How can a small helical protein grip a surface where oily side chains lie among charged groups and exposed backbone? Covering nonpolar surface is generally favorable, but any polar group buried along the way needs a partner to replace water. That is the problem a 66-residue minibinder faces at a loop-rich site on Streptomyces hypoxanthine-guanine phosphoribosyltransferase. All structures here, and all verdicts on binding, are computed rather than measured.

Target sequence: MKTDGKLGDVLFTSAQIRSRVQELGAHITRDYAGKELTLIGVLKGGAMFAADLARAVRLPVSLEWIRLSTYADGAVAGEVRRKGVDLDADLCGRHVLLVEDLIDSGLTLAWLRDHLAAFGPASVESCVLMRMHKEDRIENRPVPRYVGFEVPSATWVAGYGIDYADRHRNLPDIHEYQLPAIAA

Starting binder and initial lead: LSEDLSLMSMQALHNKAVEYLQNGITISEVEEFLAEIKRRIEDGSEEMKDVYAQLLAEYEKLKAAQ

Co-folded model of the target and the binder:
Amino acid sequence: MKTDGKLGDVLFTSAQIRSRVQELGAHITRDYAGKELTLIGVLKGGAMFAADLARAVRLPVSLEWIRLSTYADGAVAGEVRRKGVDLDADLCGRHVLLVEDLIDSGLTLAWLRDHLAAFGPASVESCVLMRMHKEDRIENRPVPRYVGFEVPSATWVAGYGIDYADRHRNLPDIHEYQLPAIAA
Amino acid sequence: LSEDLSLMSMQALHNKAVEYLQNGITISEVEEFLAEIKRRIEDGSEEMKDVYAQLLAEYEKLKAAQ
């Protein structure tokens, strides 16, 4: 039996998000002044954040996208580069900033940083919109250079590109999300 | 499974597990979900404990029916 989840209270309004994105953009502008900057948005959840962030950075930027889905049957397993054909831009010598909506364990970002190193970038850093606070399991957790919001652990969210079951991505605010009940 | 669970977001993994539970899950599939979700719980993702418990219950049920 299937039940839908429920949108909860607004955690961050569109106005709060816009204001924070402008602050992040200003910091990135100062930190990367004079450098060849490439923003890589992580699809699909990071798309709205990355688009807004790119418009808030007052530097010439290259904007690229990456999708991490891999297919065990019939696809080349685990190869982000091959799935990200739109990453054929030359990253050699460029400063790369990965842009992600949410980090909890950081395993995805760690994997991406390792794989992008093979492209010869001058640096690889990350900017995350939300970081889930974790007090006690932090070994090998990557440290993002920029964090938009800190969010308590065990918080489910939706909106502003973030989905559950591919729903709610287009909401302007970020909401708490109540997961669907699973019937026995 | 057709997809690498270890690269999924937490919400994508949760939704996938629910879909498999609702649509019929094999012993092999439930073992894959259990392994990955356990790893995430051990890394601090307490929010996955409910779906983990349901997967474990389904696993026990499937094992008993063999």

## Trial 1: N15A

Would the N15A variant be preferred over the starting binder for engaging the target?

Result: Yes, it is predicted to bind better and becomes the current lead. In helix 1, alanine rests against target Y164 and A165, as asparagine did. Binder V18 gains contact with target P180, while binder S2 loses a backbone hydrogen bond to target A72. A methyl group may fit here without the cost of burying an amide.

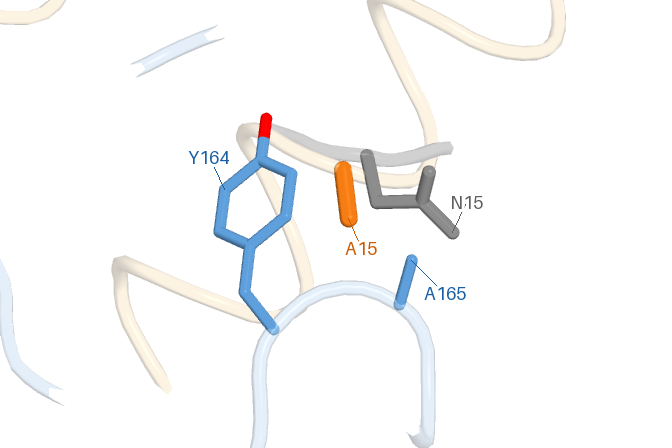
N15A, with the old side chain gray, the new one orange, and target Y164 and A165 blue. Only one of the repeated predictions is pictured each time, with dashes for its possible hydrogen bonds; only those that persist from model to model count as bonds in the text.

## Trial 2: L21V

Assuming the L21V variant were built, would it beat the current lead at binding?

Result: Most likely, by prediction, and the mutation is kept. This helix 1 position extends its contact from target I182 to A183 and A184. The binder also shifts, bringing its M10 against target M132 and letting its H14 hydrogen-bond to the backbone of target P180. Some other contacts lapse, so the benefit may reflect the overall reseating.

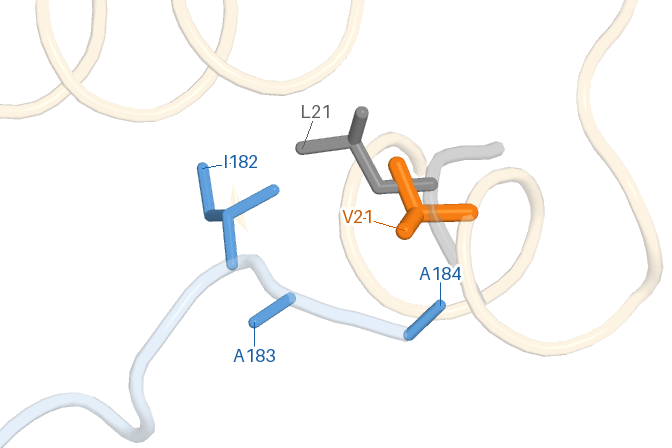
L21V beside target I182, A183 and A184.

## Trial 3: A15I

Does A15I undermine what the current lead already does well?

Result: Yes, predicted binding weakens, and alanine stays. Isoleucine meets the same target residues, Y164 and A165, and binder H14 and M48 even gain contact with target W156. With alanine ahead of both asparagine and isoleucine, the likely preference is for a small side chain.

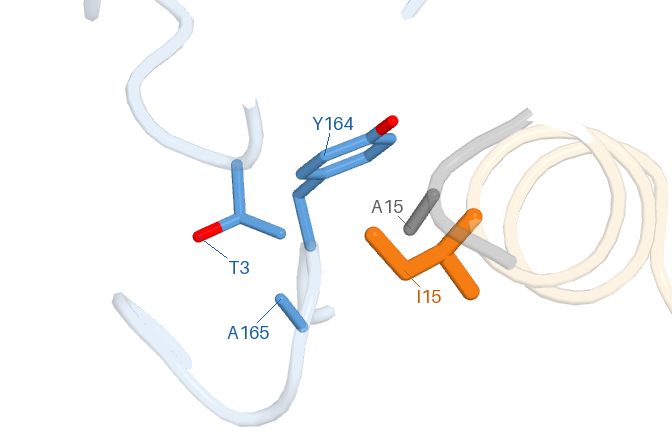
A15I with target T3, Y164 and A165.

## Trial 4: Q11V

Would Q11V be preferred over the current lead?

Result: No, the lead is predicted to bind better and is retained. From helix 1, glutamine lies against target W156 and hydrogen-bonds to the target backbone at V157 and D163. Valine touches target W156 and Y164 but cannot make those bonds, which probably explains the loss.

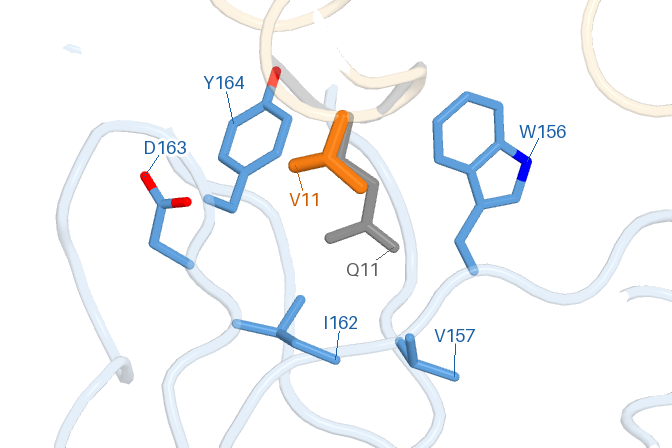
Q11V among target W156, V157, D163 and Y164.

## Trial 5: V51L

If V51L were built, would it outdo the current lead?

Result: Probably not; they are computed to be about even, so valine remains. In helix 3, valine sits against target W156, whereas leucine only grazes target I182. Contacts come and go elsewhere, and a new hydrogen bond from the backbone of binder G44 to target K134 may help offset the losses.

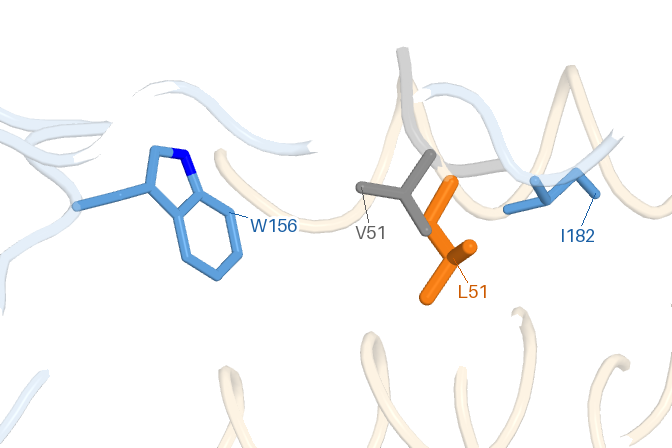
V51L near target W156 and I182.

## Trial 6: H14R and L55I

Do H14R and L55I together undermine the current lead?

Result: Yes, predicted binding is far worse, and neither is kept. In the lead, H14 of helix 1 nestles among target Y164, L179, P180 and I182, hydrogen-bonding to Y164 and the P180 backbone. Binder L55, in helix 3, touches target I182. The variant cannot be placed reliably, so its contacts are unknown. A long, charged arginine may not fit histidine's niche, but the two mutations are not separated here.

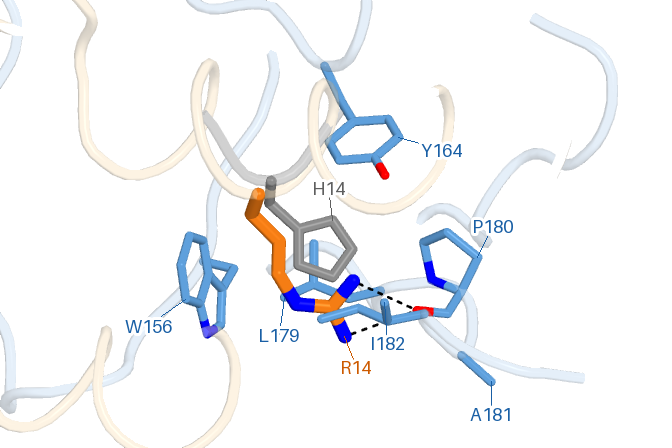
H14R with target W156, Y164, L179, P180 and I182.

## Trial 7: L7H

Would L7H engage the target better than the current lead?

Result: No, neither has a predicted edge, and leucine stays. Either side chain at this loop position leans on target W111. A histidine ring can plausibly cover tryptophan about as well as leucine does.

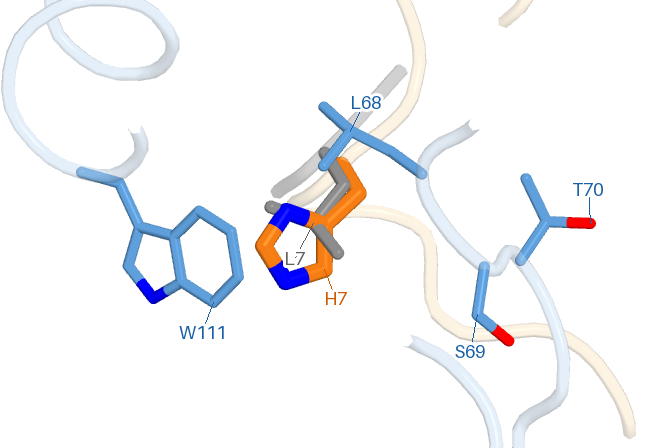
L7H beside target L68, S69, T70 and W111.

## Trial 8: E3P

Assuming E3P were made, would it beat the current lead?

Result: Probably not; the prediction is a tie, leaving the lead unchanged. This loop glutamate only brushes target T70, and proline makes no lasting contact, so there seems to be little at stake.

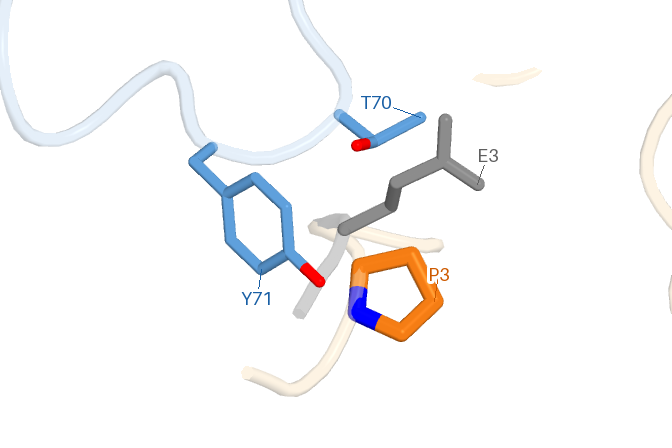
E3P near target T70 and Y71.

## Trial 9: H14F

Does H14F undercut the current lead's hold on the target?

Result: Yes, modelled binding falls, and histidine is retained. Phenylalanine still contacts target Y164, L179, P180 and I182, but the hydrogen bonds to Y164 and the P180 backbone disappear. This suggests that histidine's ring nitrogens supply something that aromatic packing alone cannot.

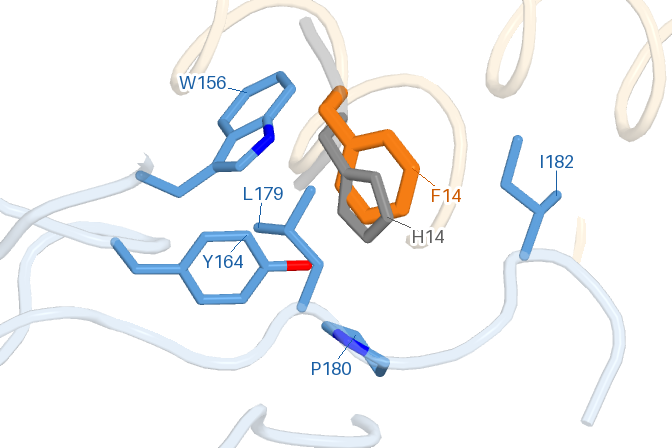
H14F among target Y164, L179, P180 and I182.

## Trial 10: H14V

Would H14V be favored over the current lead?

Result: No, the lead is expected to bind better and stands. Valine touches target W156 and L179 but gives up target Y164, P180 and I182, hydrogen bonds included. It appears too short to span this niche, and it has no polar group to offer.

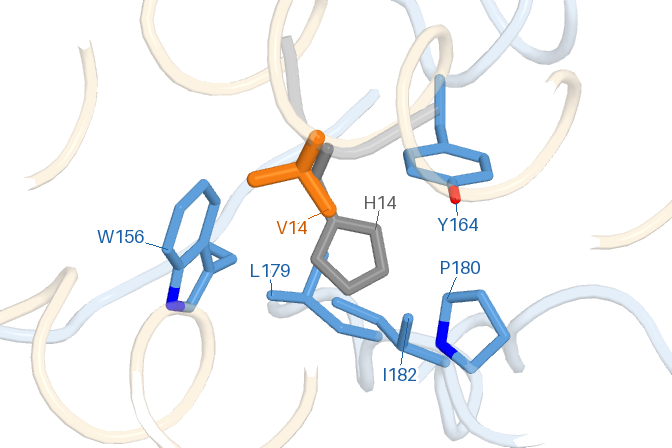
H14V with target W156, Y164, L179, P180 and I182.

## Trial 11: E47A

If E47A were built, would it beat the current lead at binding?

Result: Most likely, yes; predicted binding improves, and it becomes the lead. The helix 3 glutamate forms a salt bridge with target K134 but also sits near the negative charge of target D104. Alanine drops both interactions while preserving contact with target M132, A154 and W156. Relief from repulsion, and from holding a charge against nonpolar surface, plausibly outweighs the lost bridge.

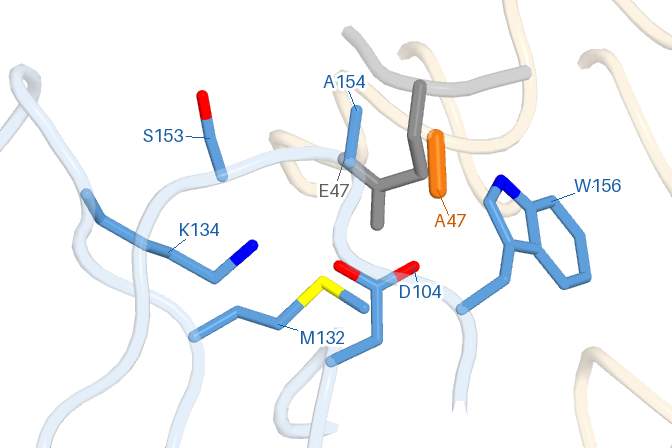
E47A among target D104, M132, K134, A154 and W156.

## Trial 12: E3H

Does E3H undermine the current lead?

Result: No, it keeps pace in the prediction, though it is not adopted. Histidine settles against target Y71, where glutamate only skims target T70 and Y71, and binder L7 loses touch with target L68. As with proline, the side chain at binder position 3 seems to matter little.

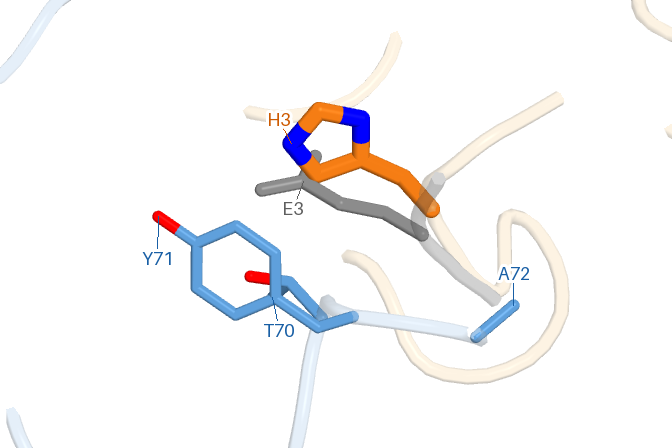
E3H beside target T70, Y71 and A72.

## Trial 13: Q11N and D43A

Would a variant with Q11N and D43A be preferred over the current lead?

Result: Yes, it is predicted to bind better, and both mutations carry forward. The shorter asparagine preserves the hydrogen bonds to the target backbone at V157 and D163, while its packing moves from target W156 and V157 to Y164. In helix 2, D43A keeps contact with target L107, gives up target S105 and a salt bridge to target R141, and removes a like charge near target E139. A less flexible amide, reduced repulsion or both could account for the gain; neither mutation is tested alone.

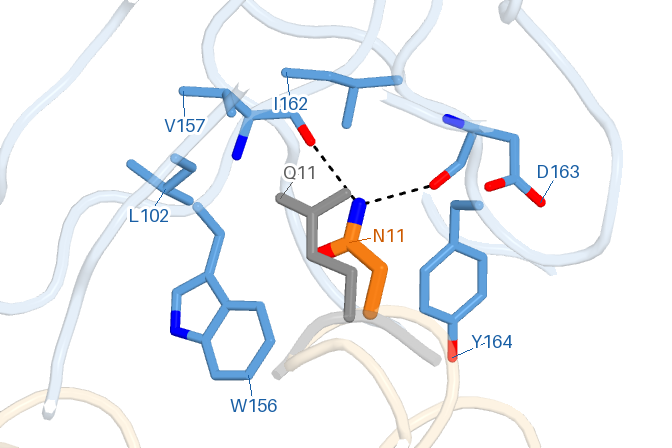
Q11N among target W156, V157, D163 and Y164.

## Trial 14: A15I and A17G

Assuming A15I and A17G were combined, would they beat the current lead?

Result: Probably not; the pair is predicted to fall short and is dropped. Isoleucine again meets target Y164 and A165, while binder position 17 makes only glancing contact with target I182 either way. The earlier A15I result makes bulk a likely cause. Glycine could also loosen helix 1, but its share is unknown.

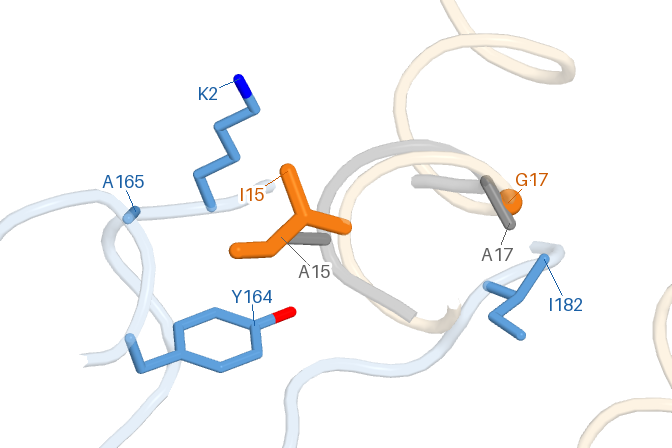
A15I and A17G with target K2, Y164, A165 and I182.

## Trial 15: Q54K

Does Q54K erode what the current lead does well?

Result: No, computed binding holds about level, and glutamine stays. From helix 3, glutamine lies against target I182 and hydrogen-bonds to its backbone, whereas lysine scarcely reaches it. Gains elsewhere, including a hydrogen bond from the backbone of binder A15 to target Y164, may compensate.

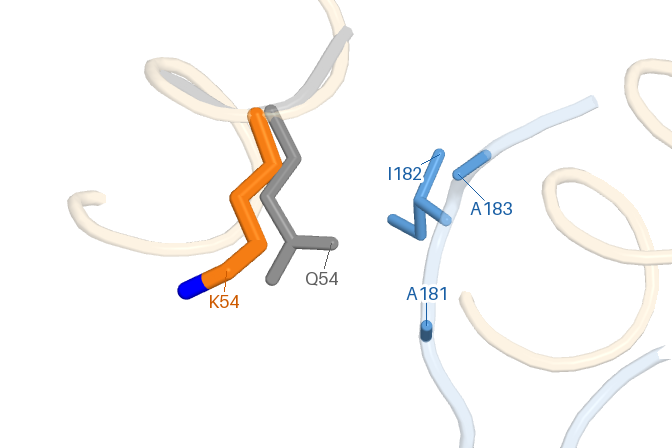
Q54K near target A181, I182 and A183.

## Trial 16: R39H

Would R39H be preferred over the current lead?

Result: No, neither is predicted to bind better, so arginine remains. Both residues reach from helix 2 to target L107, a nonpolar contact that apparently does not need arginine's charge.

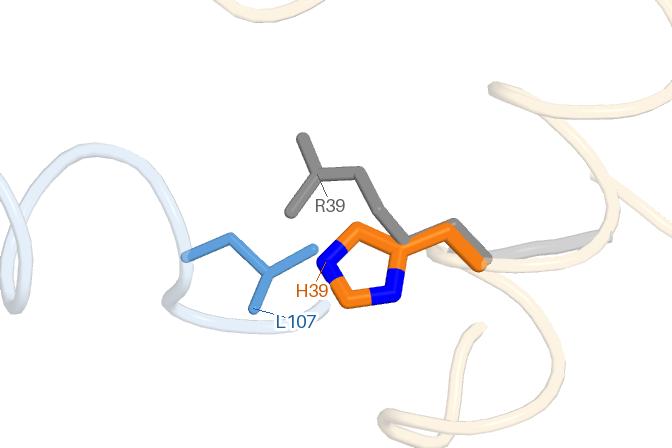
R39H beside target L107.

## What the predictions favor

The best design overall carries Q11N, N15A, L21V, D43A and E47A. It is predicted to bind far better than the start, and its interface is modelled with confidence.

Final sequence: LSEDLSLMSMNALHAKAVEYVQNGITISEVEEFLAEIKRRIEAGSEAMKDVYAQLLAEYEKLKAAQ

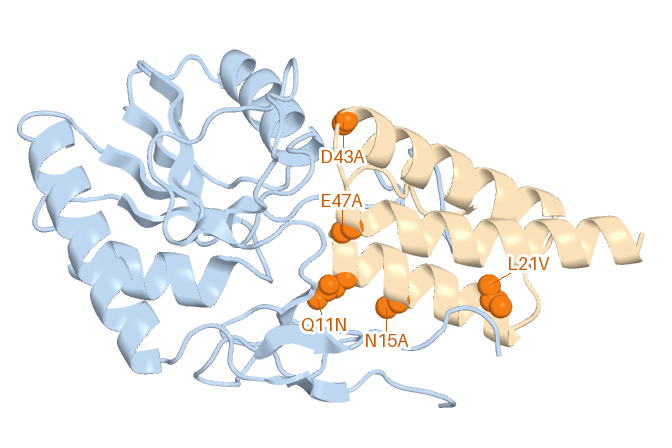
The whole final complex, with the target pale blue, the binder pale orange, and side chains that differ from the start as orange spheres.

The predictions favor hydrogen bonds set within nonpolar packing, with helix 1 carrying much of the interface. Binder position 14 does best with histidine, which bonds to target Y164 while fitting among target W156, L179, P180 and I182. Position 11 favors an amide that reaches the target backbone at V157 and D163. Position 15 favors a small alanine against target Y164 and A165, and position 21 prefers valine to leucine.

Around these, binder M10, A47, M48 and V51 cover target W156, while binder V18, V21, Q54 and L55 gather around target I182. Alanine is favored over glutamate at binder position 47, and possibly over aspartate at 43, even at the cost of salt bridges. Binder positions 3, 7, 39, 51 and 54 tolerate the substitutions tried.

The predictions argue against bulk at binder position 15, side chains that cannot hydrogen-bond at 11 or 14, the pairing of H14R with L55I, and an acidic side chain at 47, close to target D104.